# Mutating a minibinder against a staphylococcal peptidase

The target is a trypsin-like serine peptidase from Staphylococcus.

Target sequence: MIAVGRLRYKLGNNKYDSFGSASIINFKGYLFVATAAHCVYDLVTDKMSRDVIFEYTYKGKKLEFEVSTIALPQEWLNSQLLKYDYAFGKINLPTFLIPKAFTPEFNTSLKNLWEGIHISGYQFKLFSSKFEDKQGVINSEYLNSDGLLAMKVNLNSGISGGPWFFKHEDNLKQIGVTSAKIKGFKRYIWAPIWTENTKKLLEELIVSKNDKVIFV

Starting binder: DRDRERELFFVVWKRRRKVDGLEIELLDFNFPTFPDERSARAFRRALLRGFDDNFRIEAEIVRAKVRR

Folding the sequences together gives this model.
């Protein structure tokens, strides 16, 4: 069982739910939600998403957990570029529900990791969300595309914010979250590369006390 | 008769953006449900009026039978 769930939230002024995916990471012994910035901050209305819920299936039961303090890059707002399309959030989730959280990797060397990368999440199918896990190879030629990972894989609506990860020994190492598709790149899914600034978001979440949102 | 079927109408919509000349499809979704097709169509029309040059919404109505 991997620590992936559906993310439910309300964009901007919309009164109806939107859906993406999210994962649980363990950073320095703390559990956080990892997802895409566009799930938690709407660039059209320039507003944080409301009522952000991590939906997690444990032993056949659907559980819901509120995501509280959210950290995302200031440059998501300033530049609107996909390279900044990531976010993390605080969550009060009992650790026994998550036997194996992902370990985040930053500034990952891709030379030895291009094969065996998984993309997981909850995709919209048949009027519901279905868990998907696809494995593939990261395309190195598109790395010149401004700090983005690209993988040729057939995934669609709902996968936003889902983890990109590989297995190393007995650990699940997460290198990113799903962002988007780009027209002209048939069947490619894109994700931002996590950097030192990404790590700083998590460090700020550790020390935050009463903030609702943190821009780094 | 406990296993009645009902028709529900979903408005499935996606978000698209233009950034640096690239057309981007965001991979989240919204699918509000409606008890009748007329309400779903009214919602879809209102949703589609929100277009601008840099942000687009694609929406379609999907009919489904569900159990109650």
């Amino acid at each position: 069982m991997i620590a992936v769930g559906r993310l439910r939230y309300k964009l901007g002024n919309n009164k109806y739910d939107s859906f993406g995916s999210a994962s649980i990471i363990n950073f320095k012994g703390y559990l956080f939600v990892a997802t895409a910035a566009h799930c938690v901050y709407d660039l059209v209305t320039d507003k944080m998403s409301r009522d952000v819920i991590f939906e997690y299936t444990y032993k056949g039961k659907k559980l819901e957990f509120e995501v509280s303090t959210i950290a995302l890059p200031q440059e998501w707002l300033n530049s609107q570029l996909l390279k900044y399309d990531y976010a993390f959030g605080k969550i009060n989730l009992p650790t026994f529900l998550i036997p194996k959280a992902f370990t985040p990797e930053f500034n990952t060397s891709l030379k030895n990791l291009w094969e065996g990368i998984h993309i997981s999440g909850y995709q919209f199918k048949l009027f519901s969300s279905k868990f998907e896990d696809k494995q593939g190879v990261i395309n190195s030629e598109y790395l010149n595309s401004d700090g983005l990972l690209a993988m040729k894989v057939n995934l669609n609506s709902g996968i936003s914010g889902g983890p990109w990860f590989f297995k190393h020994e007995d650990n699940l190492k997460q290198i990113g979250v799903t962002s988007a598709k780009i027209k002209g790149f048939k069947r490619y899914i894109w994700a931002p590369i996590w950097t030192e600034n990404t790590k700083k978001l998590l460090e700020e979440l550790i020390v935050s006390k009463n903030d609702k949102v943190i821009f780094v | 008769d406990r296993d009645r079927e009902r028709e529900l109408f979903f408005v499935v919509w996606k978000r698209r953006r233009k950034v640096d000349g690239l057309e981007i499809e965001l991979l989240d979704f919204n699918f509000p449900t409606f008890p009748d097709e007329r309400s779903a169509r009214a919602f879809r029309r209102a949703l589609l009026r929100g277009f601008d040059d840099n942000f687009r919404i694609e929406a379609e109505i999907v009919r489904a039978k569900v159990r109650r």

All structures here are computed models, and the binding outcomes drawn from them are predicted rather than measured.

## R15G and R63V

Q: The starting binder is the incumbent, the best design so far. What happens when two of its strand arginines become glycine and valine?

A: Predicted stability is about unchanged, so the incumbent stays. Binder Arg15 gives up its contact with target Leu11, hydrogen bond to the His38 backbone and salt bridge with Asp42; binder Arg63 only grazes target Phe127 to begin with. These interactions may be dispensable, or offset by new packing elsewhere against target Lys125 and Leu126.

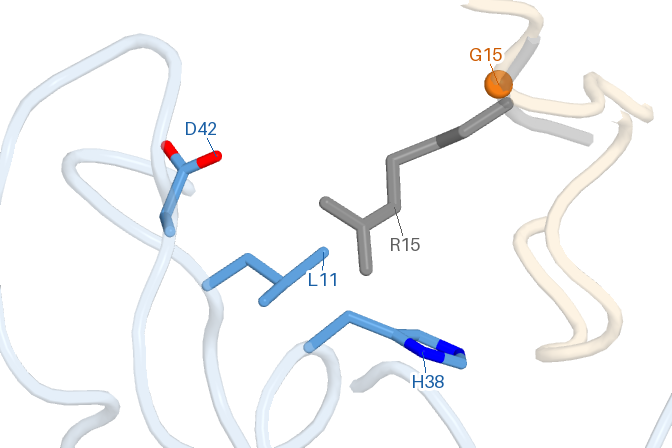
R15G, with the old side chain in gray, the new residue in orange and target Leu11, His38 and Asp42 in blue. Each close-up shows one of several predicted models, with close polar atoms joined by dashes; the text goes by what most predictions agree on, which may be fewer bonds.

## L27G and F29E

Q: How does the binder's loop respond to glycine at 27 and glutamate at 29?

A: The pair is predicted to destabilize the complex and is dropped. In the incumbent, Leu27 nestles among target Asn156, Ile159, Ser160, Ala180, Lys181 and Ile189, while binder Phe29 meets target Phe19 and Phe124. The mutant cannot be placed reliably, plausibly because both mutations remove hydrophobic bulk.

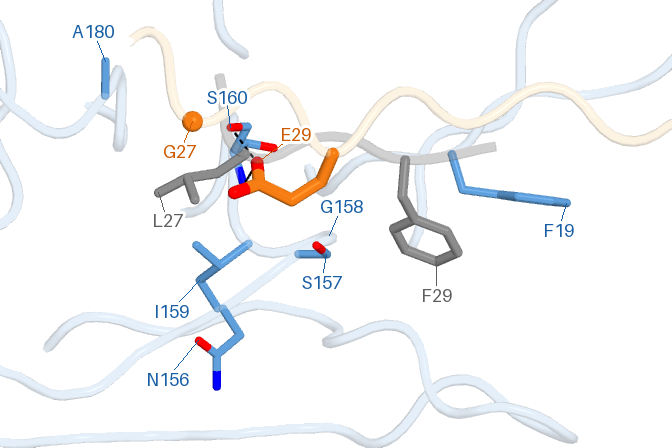
L27G and F29E beside target Phe19, Asn156 through Ser160, and Ala180.

## R17G and L27F

Q: What if binder Leu27 grows to phenylalanine while Arg17, on the first strand, becomes glycine?

A: The incumbent stays, as this mutant is predicted to destabilize the complex. Its binding geometry is uncertain. Glycine cannot supply Arg17's hydrogen bond to the backbone of target Gln80, and a rigid ring may fit the leucine pocket poorly.

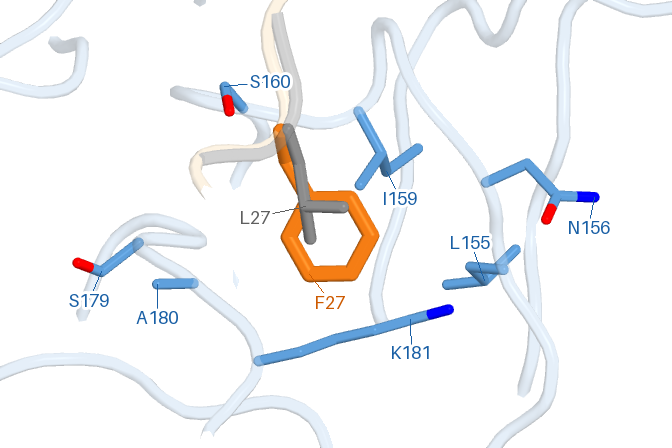
L27F among target Asn156, Ile159, Ser160, Ala180 and Lys181.

## E23V

Q: What does valine do in place of Glu23, on the binder's second strand?

A: It is predicted to destabilize the complex and is not kept. Glu23 pairs backbone to backbone with target Lys183 and forms a salt bridge with it. No dependable arrangement emerges for the mutant, but a branched, nonpolar side chain is probably a poorer neighbor for lysine.

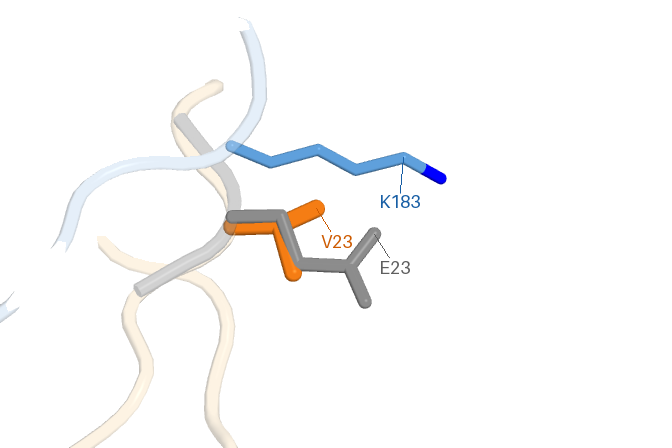
E23V next to target Lys183.

## E23D and F55L

Q: Suppose binder Glu23 becomes aspartate, and Phe55 on the third strand becomes leucine. What follows?

A: The complex is predicted to be about as stable as before, and the incumbent remains. Asp23 keeps the backbone pairing with target Lys183 but loses the salt bridge; binder Leu55 retains target Val44 and releases Leu43. A negative charge near the lysine may suffice without a direct bridge.

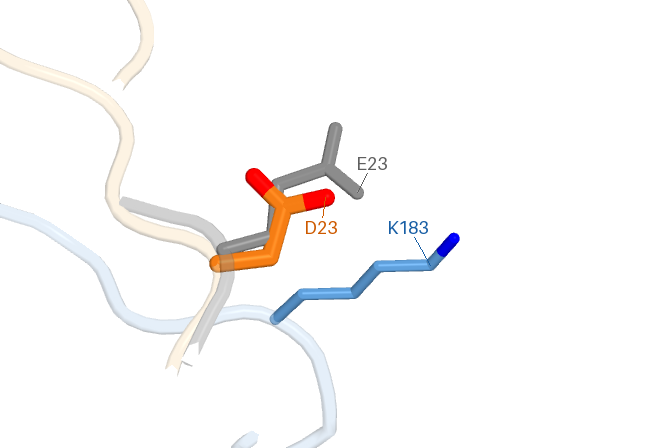
E23D next to target Lys183.

## D28G and F43W

Q: How does the binder fare with glycine at loop position 28 and tryptophan at helix position 43?

A: These mutations are predicted to destabilize the complex, so neither is retained. The incumbent's Asp28 hydrogen-bonds to target Tyr9, and its Phe43 rests against target Tyr16. With the mutant's placement unresolved, a lost bond, a looser loop and an oversized ring are all possible causes.

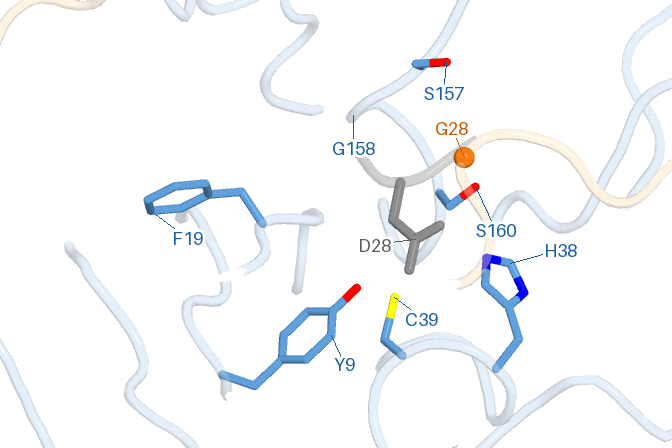
D28G near target Tyr9, His38 and Ser160.

## I24A and F31Y

Q: What comes of trimming Ile24 on the binder's second strand and adding a hydroxyl to its loop residue Phe31?

A: This mutant is predicted to stabilize the complex and becomes the incumbent. Ala24 still touches target Leu82 but no longer Ile182. Binder Tyr31 keeps target Phe19 and trades Phe124 for Leu126, which binder Phe10 and Val62 now also reach. That hydrophobic patch may be better covered, though neither mutation can be credited alone.

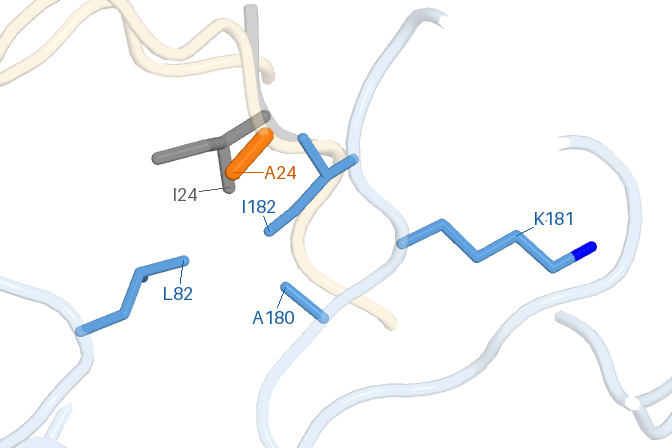
I24A with target Leu82, Ala180, Lys181 and Ile182.

## L22R and D28T

Q: What is the effect of arginine at binder strand position 22 with threonine at loop position 28?

A: Together they are predicted to destabilize the complex greatly, and both are discarded. The incumbent's Leu22 lies against target Ile182, a nonpolar partner ill suited to a charge. Threonine may also fail to reproduce Asp28's bond to target Tyr9, although the mutant's model is too uncertain to tell.

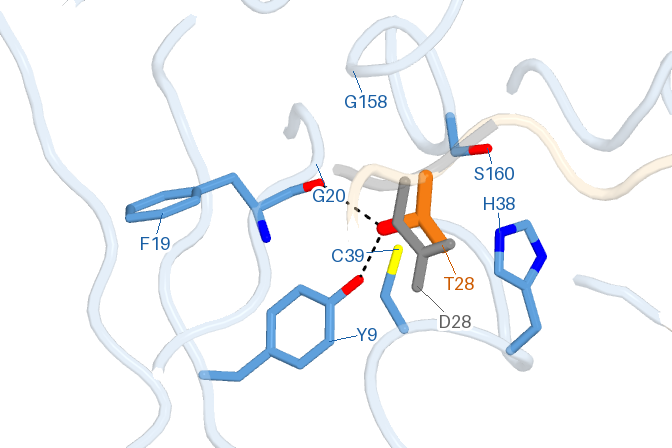
D28T near target Tyr9, His38 and Ser160.

## E23S and D28I

Q: What if the binder's acidic Glu23 and Asp28 become serine and isoleucine?

A: A large destabilization is predicted, leaving the incumbent in place. The mutant has no trustworthy docked structure. It lacks the carboxylates facing target Lys183 and Tyr9, and isoleucine's side chain cannot hydrogen-bond, so either site could be responsible.

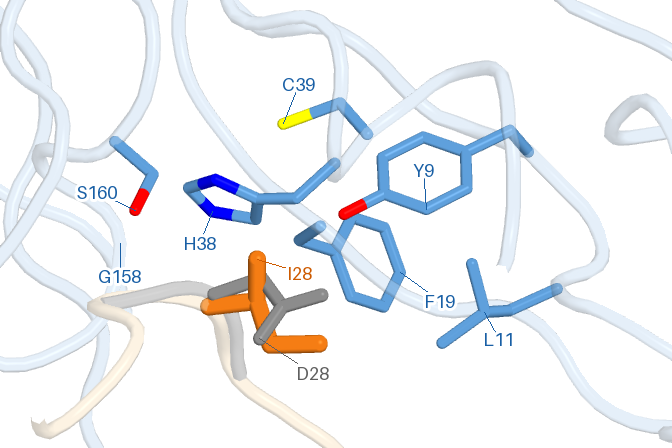
D28I near target Tyr9, Leu11, His38 and Ser160.

## F29M

Q: How does methionine compare with phenylalanine at binder loop position 29?

A: Methionine is predicted to stabilize the complex and is carried forward. It preserves the backbone hydrogen bond with target Phe19 and the packing against Phe124 and Ser157. Contact with target Lys125 disappears, as do the binder's contacts with Leu126. The gain belongs to this mutation alone, perhaps because a flexible hydrophobic chain settles in more easily than a ring.

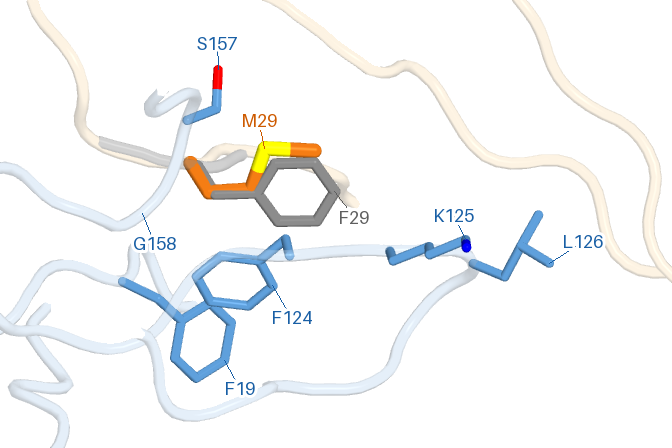
F29M with target Phe19, Phe124, Lys125 and Ser157.

## E23R and L27A

Q: What results from reversing the charge of binder Glu23 and shortening Leu27 to alanine?

A: The mutant is predicted to destabilize the complex severely and is set aside. Where it would sit is unclear. Arginine probably repels target Lys183, while alanine would underfill the pocket lined by target Ile159, Ala180 and Lys181.

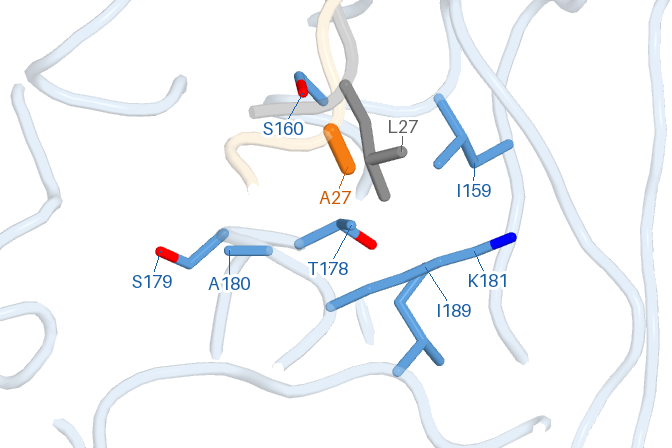
L27A among target Ile159, Ser160, Ala180, Lys181 and Ile189.

## N30S and G50I

Q: Two binder loop residues change, Asn30 to serine and Gly50 to isoleucine. How does the complex respond?

A: The pair is predicted to stabilize it, giving a new incumbent. Ser30 maintains the hydrogen bond to target Ser18 and adds contact with Tyr16, and binder Val19 picks up target Leu81. A small polar residue may suit this spot. Position 50 makes no lasting target contact either way, so contacts cannot explain any part it plays.

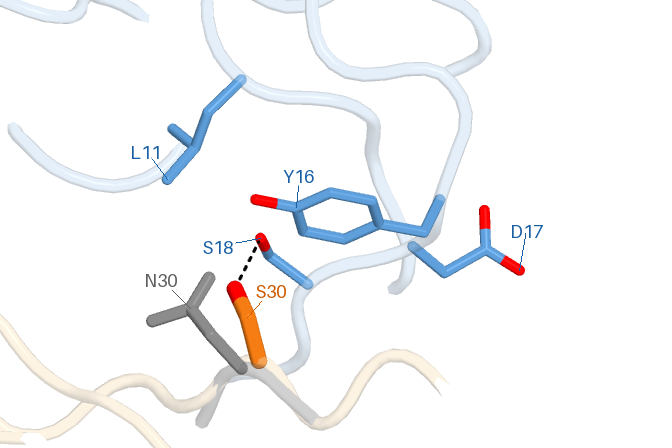
N30S beside target Leu11, Tyr16, Asp17 and Ser18.

## L27F and F55Y

Q: What does phenylalanine at binder position 27 do when accompanied by tyrosine at 55?

A: The combination is predicted to destabilize the complex sharply; the incumbent stands. No reliable bound arrangement is found. The ring may crowd the pocket and disturb Leu27's backbone bonds to target Gly158, Ile159 and Ser160, though a new hydroxyl near target Val44 could contribute.

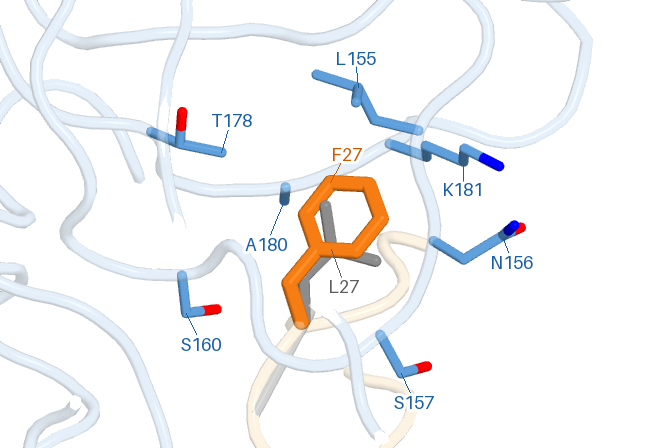
L27F among target Leu155, Asn156, Ser160, Thr178 and Ala180.

## L27V and F55W

Q: And with valine at binder position 27 and tryptophan at 55?

A: This mutant is predicted to destabilize the complex and is not adopted. Val27 preserves the backbone bonds but loses target Ala180. Binder Trp55 adds target Leu43 to its Val44 contact. Extra surface packing may be unable to repay a less completely filled pocket.

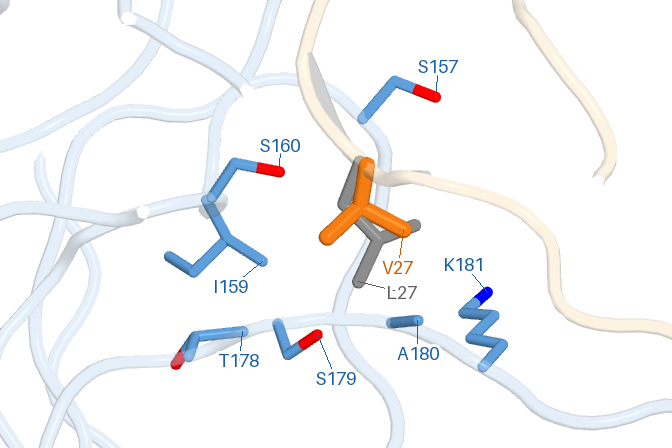
L27V among target Ile159, Ser160, Ala180 and Lys181.

## F10W and S30L

Q: What follows from enlarging both Phe10, on the binder's first strand, and its loop residue Ser30?

A: The mutations are predicted to destabilize the complex substantially, and neither is kept. Trp10 meets target Phe127 just as phenylalanine does. Binder Leu30 still touches target Tyr16 but forfeits the hydrogen bond to Ser18, and binder Trp13 loses its hold on Tyr16. This suggests trouble around position 30 without isolating it.

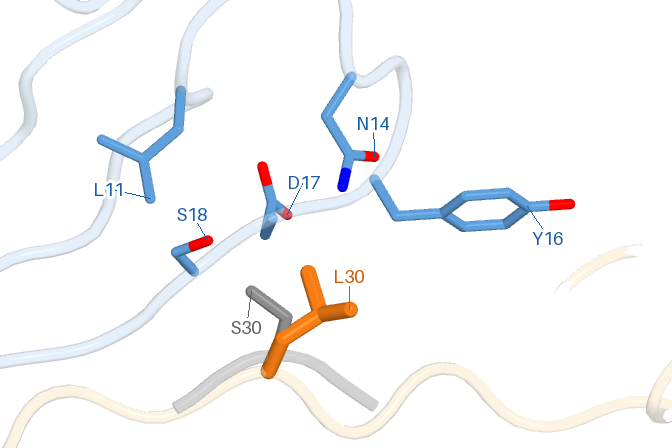
S30L beside target Leu11, Asn14, Tyr16 and Ser18.

## R17E and E23R

Q: What happens when binder strand residues Arg17 and Glu23 exchange identities?

A: The swap is predicted to destabilize the complex greatly, so the incumbent holds. Glu17 loses the hydrogen bond to target Gln80 and sits against Val44, near the like-charged Asp42. Binder Arg23 remains backbone-paired with target Lys183, but adjacent positive charges replace the salt bridge. Repulsion at either or both sites is the likely cause.

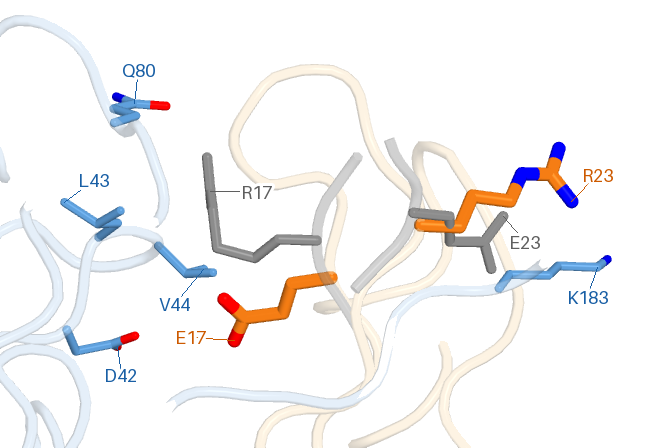
E23R and R17E with target Asp42, Val44, Gln80 and Lys183.

## F43L and D52T

Q: How do leucine at binder helix position 43 and threonine at loop position 52 affect the complex?

A: They are predicted to stabilize it, and the mutant becomes the incumbent. Binder Leu43 keeps the contact with target Tyr16, while position 52 has no persistent target partner before or after. Binder Trp13 shifts from target Tyr16 to Leu11 and Asn14, binder Leu27 regains target Ile189, and binder Asp20 no longer lies near target Asp146. The benefit may therefore be indirect, and could come from either mutation.

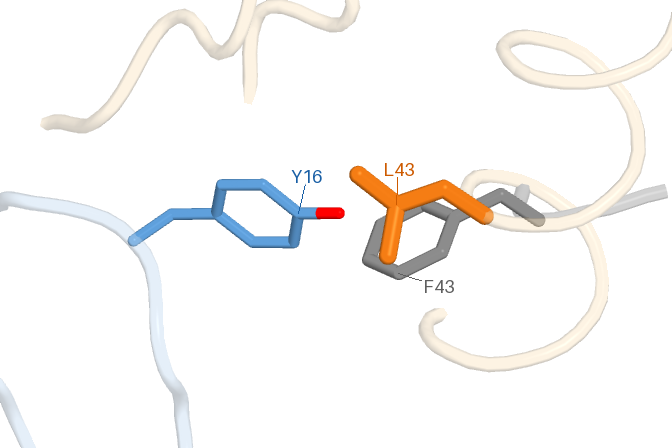
F43L next to target Tyr16.

## The resulting design

The best design carries I24A, F29M, N30S, F31Y, F43L, G50I and D52T. Its interface is modeled with confidence, and its complex is predicted to be far more stable than the starting one.

Final binder: DRDRERELFFVVWKRRRKVDGLEAELLDMSYPTFPDERSARALRRALLRIFTDNFRIEAEIVRAKVRR

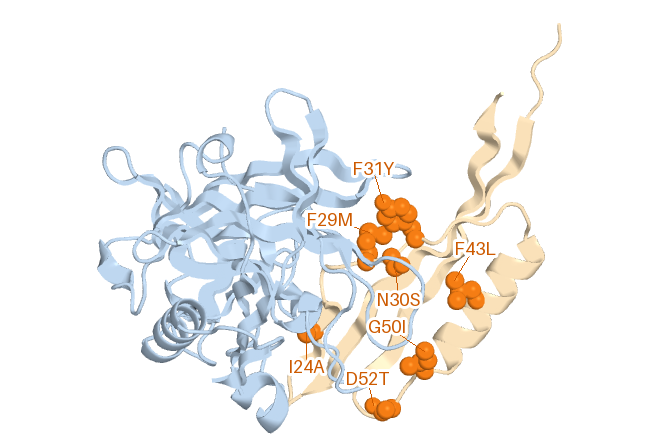
The whole final complex, with the target pale blue, the binder pale orange and side chains that differ from the start as orange spheres.

## What this target wants from a binder

The predictions favor a binder loop anchored by Leu27, with its backbone bonded to target Gly158, Ile159 and Ser160. Every mutant with glycine, alanine, valine or phenylalanine there fares worse, as does every one lacking binder Asp28, the partner of target Tyr9, although each carries a second mutation. Further along the loop, they favor flexible, hydrophobic Met29 against target Phe124 and apparently a small polar residue at 30, beside target Ser18.

The binder's second strand pairs with the backbone of target Lys181 and Lys183, and does best with an acidic residue at 23. Binder Ala24, Tyr31 and Leu43 each belong to a favorable pair, so greater bulk is not a general requirement, and Arg15 appears replaceable. The predictions argue against resizing the leucine anchor, removing the acids at 23 and 28, putting a bulky nonpolar residue at 30, and placing like charges beside target Asp42 or Lys183.